# Reading a nanobody interface one side chain at a time

The target was a bacterial ABM domain-containing protein: MIQISGTIKLGRTIDAATRKAIVEMVRASRAEDGCLDYTFASDIADPDTLILFERWRDRAALDAHGQSEHMAEFQKVMAANPPQSRDLRIYETDDGQPLG

The starting binder was a nanobody, numbered here sequentially along its chain: QVQLQESGGGLVQAGGSLRLSCAASGFTIFHFDMGWYRQAPGKEREFVAAIKYFAGTEYADSVKGRFTISRDNAKNTVYLQMNSLKPEDTAVYYCAARVLERGRLEDYWGQGTQVTVSS

The two are predicted to dock like this:
Amino acid sequence: MIQISGTIKLGRTIDAATRKAIVEMVRASRAEDGCLDYTFASDIADPDTLILFERWRDRAALDAHGQSEHMAEFQKVMAANPPQSRDLRIYETDDGQPLG
Amino acid sequence: QVQLQESGGGLVQAGGSLRLSCAASGFTIFHFDMGWYRQAPGKEREFVAAIKYFAGTEYADSVKGRFTISRDNAKNTVYLQMNSLKPEDTAVYYCAARVLERGRLEDYWGQGTQVTVSS
Repeated sequence: MIQISGTIKLGRTIDAATRKAIVEMVRASRAEDGCLDYTFASDIADPDTLILFERWRDRAALDAHGQSEHMAEFQKVMAANPPQSRDLRIYETDDGQPLG
Repeated sequence: QVQLQESGGGLVQAGGSLRLSCAASGFTIFHFDMGWYRQAPGKEREFVAAIKYFAGTEYADSVKGRFTISRDNAKNTVYLQMNSLKPEDTAVYYCAARVLERGRLEDYWGQGTQVTVSS
């Protein structure tokens, strides 16, 4: 299982076009074979910071995600208004154990 | 297996332009850090430019405003557009990638392509 997670600082308030692009990206990514989780969330304490969680079955699933049409469309929107910074980490690990 | 193949180097006069290409295989470039480094004779390899997942681009101070890194995900290729070239840009240019392999991020390097800028 491959996880990518962390924060993305936009440096600006999310506009309607960016929000729509994020929603479309999330929904399309969740429909991919091998996608276990795909979520953008706002940091409640800093709403211009996005929290990203991706979990993929294997490397082949991650590679297919990177070549998807919805990724290409999303990149166009994000390239027009790039984030200020990010702190993302990638893990290859097991599924974890339920806590509790 | 991960492989990086540079192309586009050559001889150019000062003030000219070149575009380097790095074709990647064995992984999809979008999720991994991709970059360009260079090494002049008798010097250590130095950072030139990088393009990162959700990180935008970074440049060494010596090339800012003259060089542009970009990528084409459909071709799985990274580019370095080099404009306003100077004799001090003469070096072997290497494509580099940090790719997740067997639970670890591993560094991969291309064979390099020679760029020679004549005065």

Every structure, and every verdict on whether a mutation helped, hurt or preserved binding, came from computation rather than measurement.

## The hydrophobic contacts of CDR2 and CDR3

The first candidate was F54E+E101N. The binder's Phe54, in CDR2, lay among the target's Ile8, Phe40, Leu52, Phe74, Arg86 and Leu88, while Glu101, in CDR3, formed a salt bridge with target Arg59. The prediction was that F54E+E101N, if tested, should come out far behind the starting binder, which remained the template, meaning the best design so far.

No reliable binding pose emerged. Putting a carboxylate into a largely hydrophobic pocket was probably costly, but the charge that paired with Arg59 disappeared too, so the blame could not be divided.

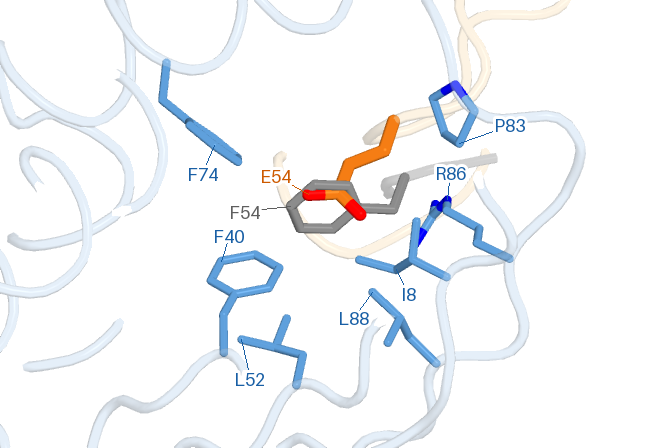
F54E beside target Ile8, Phe40, Leu52, Phe74 and Leu88, with the old side chain gray, the new one orange and target residues blue. The close-ups each come from a single predicted structure, whose polar contacts are dashed; some don't hold up in repeat predictions, and the text doesn't count them.

Next came L100I. Leu100 of CDR3 rested against the target's strand residues Ile2 and Ile90, and its backbone hydrogen-bonded to target Arg59. The variant's predicted binding underperformed the template by a wide margin, and leucine was kept.

This binder could not be placed with confidence either. Isoleucine matches leucine in size but branches closer to the backbone, which suggested that shape mattered here as well as hydrophobicity.

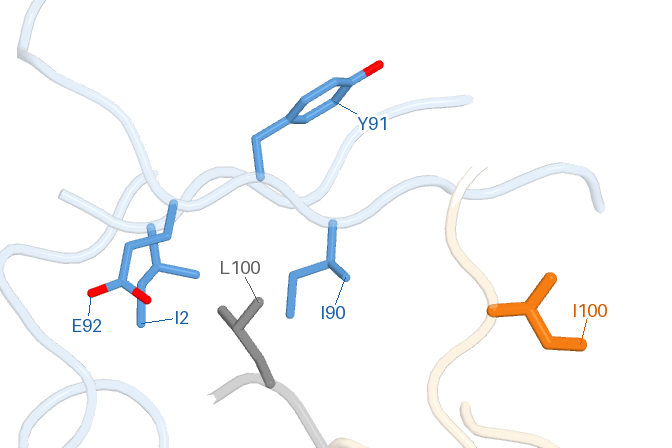
L100I, laid onto the template's pose, with target Ile2, Ile90, Tyr91 and Glu92.

A55Q lengthened a CDR2 alanine that touched target Arg86. The computed expectation was that A55Q left binding essentially unchanged, and it was not adopted.

The glutamine only grazed target Gln75, Met78 and Ala79. It probably sat at the rim, where a flexible polar side chain can stay in water at little cost or benefit.

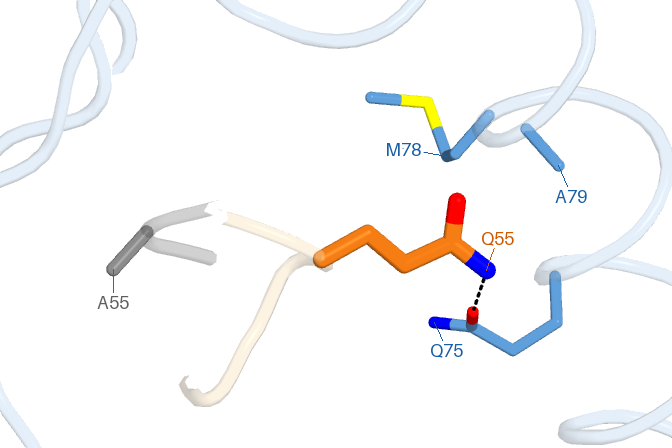
A55Q, with the old binder laid onto the new pose, near target Gln75, Met78 and Ala79.

## The helix beside CDR1 and the strands beneath CDR3

T28S removed a methyl group from CDR1. Thr28 lay against the target's helical residues Asp63, Gly66 and Gln67, with hydrogen bonds from its backbone to Asp63 and from its side chain to that residue's backbone. Applied to this binder, T28S was predicted to be beneficial, and the candidate became the template.

Ser28 still touched Asp63 and bonded to it through the binder's backbone, but its hydroxyl now bonded to Gln67, as did the binder's framework residue Asn76. The smaller side chain may have let these polar groups settle more comfortably against the helix.

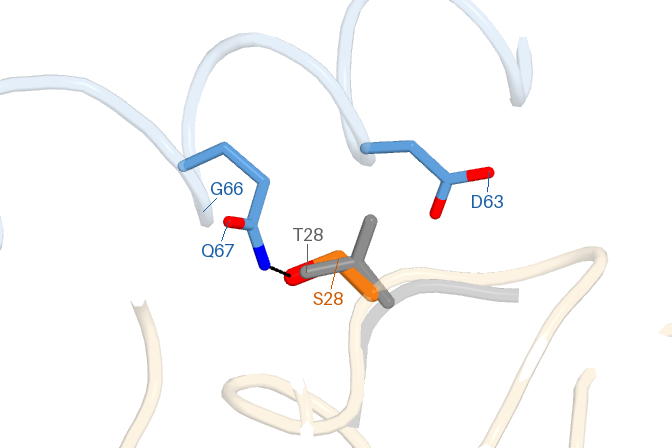
T28S beside target Asp63, Gly66 and Gln67.

L105E replaced a CDR3 leucine that leaned on target Ile90. Binding of this variant was computed to be far weaker than that of the template, so Leu105 stayed.

There was no dependable pose to inspect. A likely explanation was that glutamate, which holds water tightly, made a poor cover for the nonpolar side chain of Ile90.

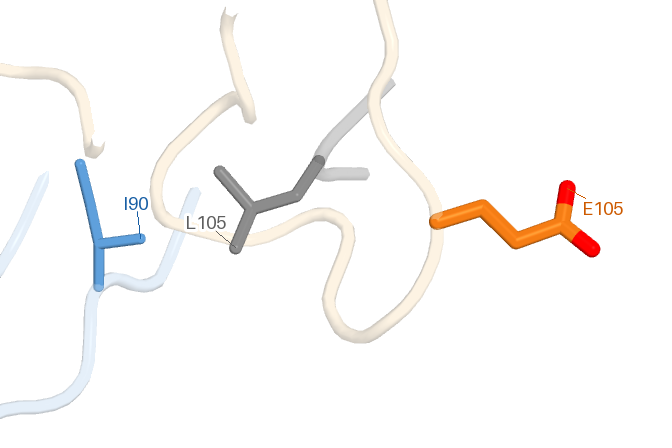
L105E, laid onto the template's pose, next to target Ile90.

L100F returned to the binder leucine that touched target Ile2 and Ile90. In the L100F variant, predicted recognition of the target improved over the template, and the mutation was carried forward with T28S.

Phe100 preserved those contacts and the backbone bond to target Arg59, and also reached target Tyr91 and Glu92, although binder Tyr53 lost touch with target Ile4. A flat ring probably covered more of the strand surface while avoiding isoleucine's branch near the backbone.

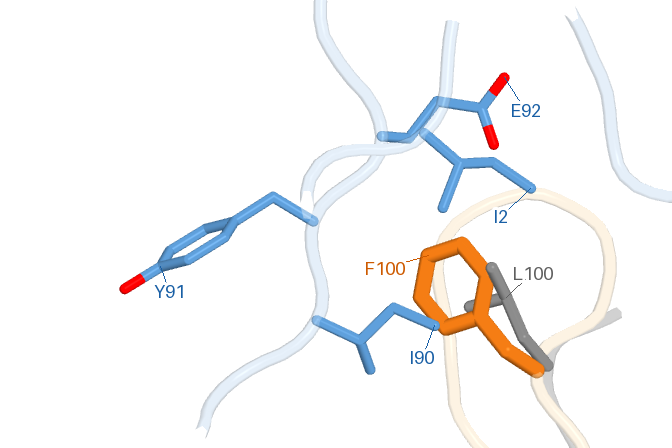
L100F with target Ile2, Ile90, Tyr91 and Glu92.

## Around the target's Arg86 and Arg59

A55L changed the CDR2 alanine, which by now only brushed target Arg86. If tested, A55L would be expected to come out behind the template, and it was set aside.

Leu55 contacted target Ser85 and Arg86, and binder Asp33 gained a salt bridge with Arg86, while binder Phe32 lost its contact with target Arg59. These changes did not clearly explain the result. Perhaps a branched, nonpolar side chain was harder to accommodate at this rim than flexible glutamine had been.

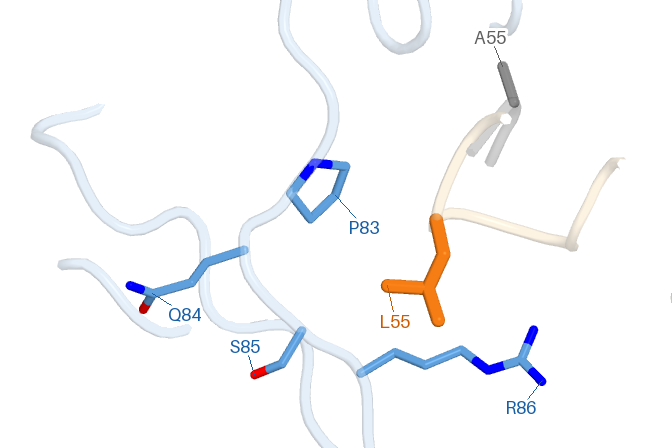
A55L, with the old binder laid onto the new pose, beside target Pro83, Gln84, Ser85 and Arg86.

S28T+F100W altered two loops. Binder Ser28 bonded to target Asp63 and Gln67, and binder Phe100 covered target Ile2, Ile90, Tyr91 and Glu92. The variant's modelled binding greatly underperformed the template, and neither mutation was kept.

Thr28 made no hydrogen bond to Gln67, and Trp100 no longer touched Tyr91. The binder's Asn73 and Asn76 also lost their bonds to Gln67, and its Gly26 lost one to target Arg59, though its Asp33 again paired with target Arg86. Tryptophan may have been too bulky, but threonine had already fared worse than serine, so the ring's own effect remained uncertain.

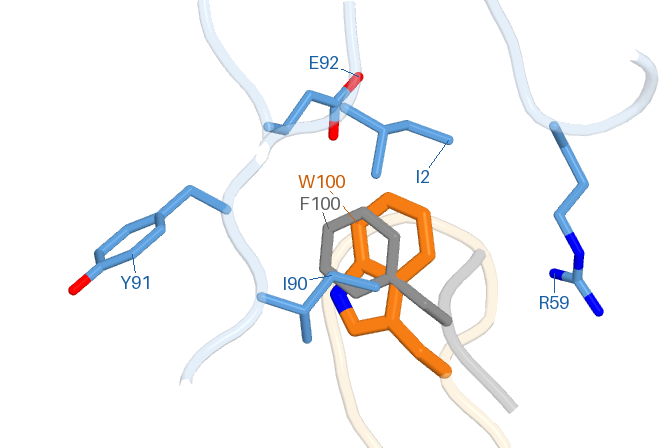
F100W among target Ile2, Arg59, Ile90, Tyr91 and Glu92.

F27Q+E101D replaced CDR1's Phe27, which skimmed target Arg59 and Asp63, and shortened binder Glu101, the salt-bridge partner of Arg59. The forecast was that this pair weakened binding sharply, so the template stood.

Gln27 hydrogen-bonded to Arg59, but Asp101 lost the salt bridge and only grazed target Ile90. The pose shifted: binder Phe30 gained target Leu62 and His65, while binder Gly26 and Ser28 lost their bonds to target Arg59 and Gln67, respectively. Aspartate may have been too short to reach its partner, though losing the ring at position 27 could also have reshaped CDR1.

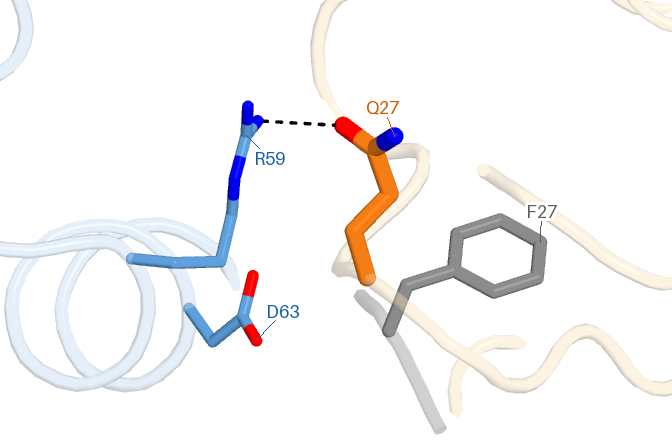
F27Q near target Arg59 and Asp63.

## Where CDR1 and CDR2 meet the target

Y53F removed the hydroxyl from CDR2's Tyr53. That residue hydrogen-bonded to target Glu54, rested on target Leu88 and bonded through its backbone to target Arg86. Applied to this template, Y53F was predicted to be highly detrimental, and tyrosine was retained.

No trustworthy pose was found. The lost bond to Glu54 was the obvious suspect, although that inference applied only to this template.

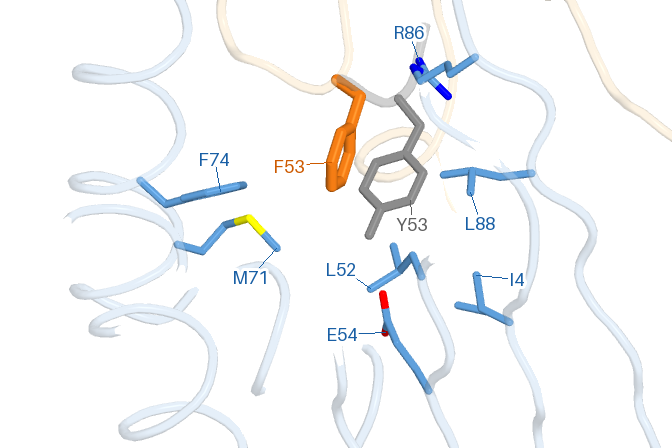
Y53F with target residues including Glu54, Arg86 and Leu88.

H31N+F32Y changed neighbours in CDR1. His31 lay against the target's helical Leu62 and His65, and Phe32 against target Arg59. This variant's binding was computed to be stronger than that of the template, and both mutations joined T28S and L100F.

Asn31 touched Leu62 and hydrogen-bonded to its backbone, whereas Tyr32 only brushed Arg59 and Leu62. Binder Ser28 traded its bond to target Asp63 for one to the backbone of target Gly66, and binder Phe30 reached target Ala72. Binder Asn73 gave up its earlier bonds to target Gln67 and Gln75. The loop seemed to have reseated along the helix, though this candidate alone could not credit either mutation.

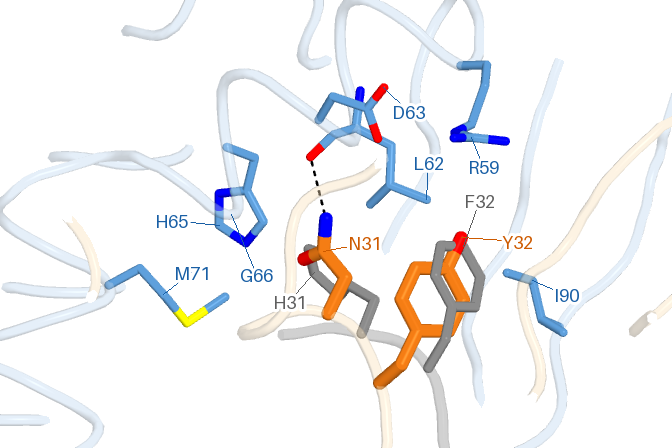
H31N+F32Y with target residues including Arg59, Leu62, His65 and Gly66.

Y53F was then made in the new template, where binder Tyr53 still bonded to target Glu54 and touched target Leu88. In this variant, predicted recognition of the target was about equal to that of the template, which stayed as it was.

Phe53 kept the Leu88 contact and made a backbone bond to target Arg86. The hydroxyl was apparently dispensable here, perhaps because the altered CDR1 steadied the pose. A mutation's predicted cost had depended on the sequence around it.

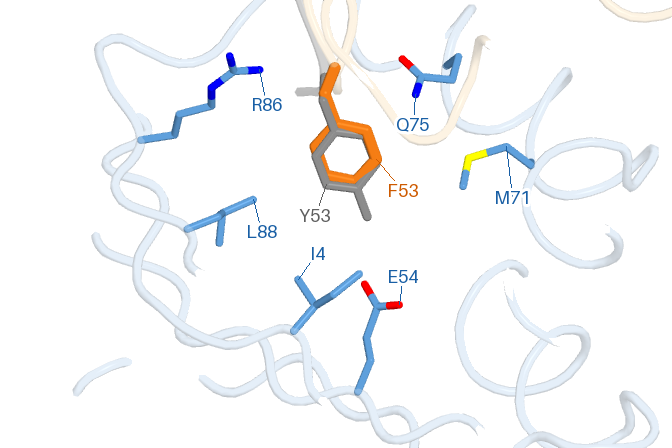
Y53F beside target Ile4, Glu54, Met71, Gln75, Arg86 and Leu88.

D33L replaced CDR1's Asp33, which in this template formed a salt bridge with target Arg86. If tested, D33L would be expected to fall far behind the template, so aspartate was kept.

Leu33 found no lasting contact with the target. Leucine resembles aspartate in outline but has no charge, which pointed to the pairing with arginine as this position's likely contribution.

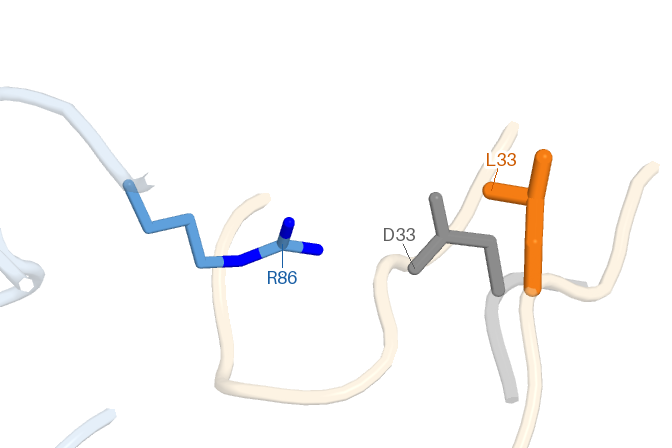
D33L opposite target Arg86.

## Along the target's helices

V99W enlarged a CDR3 valine that made only glancing contact with target Arg59. The variant's predicted binding fell far short of the template's, and Val99 remained.

Trp99 lay against Arg59, and binder Tyr32 gained a hydrogen bond to it. However, binder Gly26 lost its backbone bond to that arginine, and binder Phe30 left target Ala72. The large ring probably won its contact by disturbing the fit of CDR1.

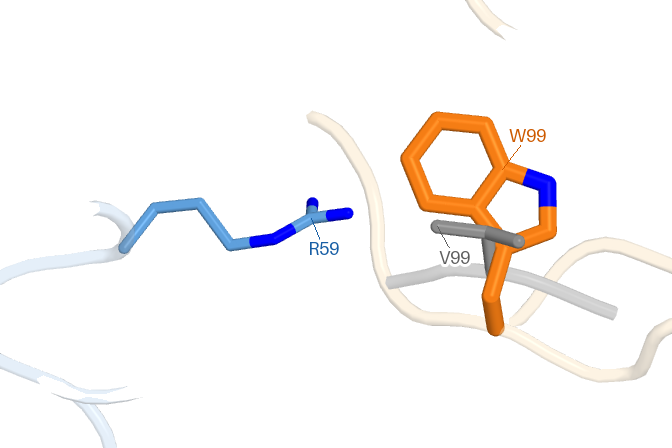
V99W next to target Arg59.

Y53H put a smaller, polar ring in place of the binder tyrosine that contacted target Glu54 and Leu88. The computed expectation was that Y53H left binding about the same, and it was not carried forward.

His53 instead bonded to the target's helical Gln75 and, through its backbone, to target Arg86. The backbone of binder Phe54 also bonded to Gln75. These new bonds plausibly offset the lost contacts.

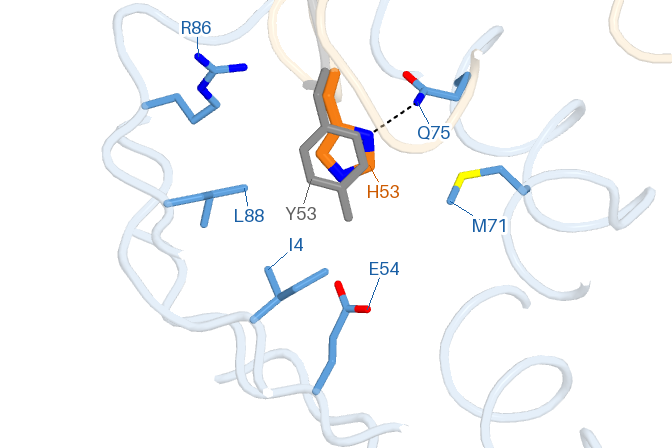
Y53H with target residues including Glu54, Gln75, Arg86 and Leu88.

N31H restored histidine in CDR1 while leaving binder Tyr32 in place. Asn31 had touched target Leu62 and bonded to its backbone. Applied to this binder, N31H was predicted to be strongly detrimental, and asparagine stayed.

His31 again lay against target Leu62 and His65, and much of the earlier arrangement returned. Binder Ser28 bonded to target Asp63 instead of Gly66, and binder Phe30 lost target Gly66 and Ala72. This single change showed that Asn31 mattered to the prediction, at least alongside Tyr32, probably because its compact amide could bond to the helix backbone.

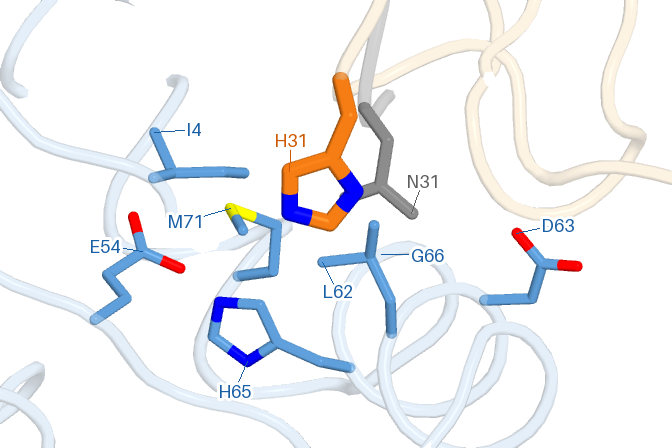
N31H with target residues including Leu62, Asp63, His65 and Gly66.

## The whole interface

The best design carried T28S+H31N+F32Y+L100F. Its interface was modelled with confidence, and it was predicted to bind far better than the starting nanobody.

Its sequence was: QVQLQESGGGLVQAGGSLRLSCAASGFSIFNYDMGWYRQAPGKEREFVAAIKYFAGTEYADSVKGRFTISRDNAKNTVYLQMNSLKPEDTAVYYCAARVFERGRLEDYWGQGTQVTVSS

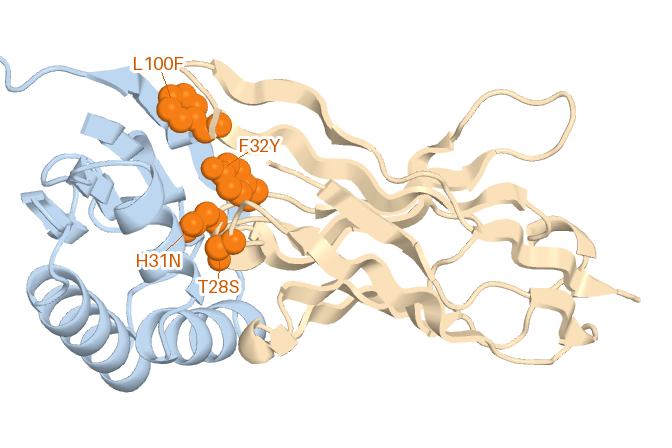
The final complex, with the target pale blue, the binder pale orange and side chains that differ from the start as orange spheres.

Against the target's nonpolar surfaces, the predictions favored well-shaped hydrophobic side chains. The binder's Phe54 filled the pocket formed by target Ile8, Phe40, Leu52, Phe74 and Leu88, while its Phe100 and Leu105 covered the patch around target Ile90. Against the helix from target Leu62 to Gln67, they favored small hydrogen-bonding residues, serine at binder position 28 and asparagine at 31. They also favored an acidic residue at 33, facing target Arg86. Binder position 53 accepted tyrosine, phenylalanine or histidine once Asn31 and Tyr32 were present.

On the binder, the predictions argued against glutamate at 105, isoleucine at 100, tryptophan at 99 and leucine at 33 or 55. The case for keeping Phe27, Phe54 and Glu101, and for avoiding Trp100, was less direct because it rested on paired mutations. Added bulk was not enough in itself: the predictions favored side chains that suited their own patch of the target and left CDR1 well seated along its helix.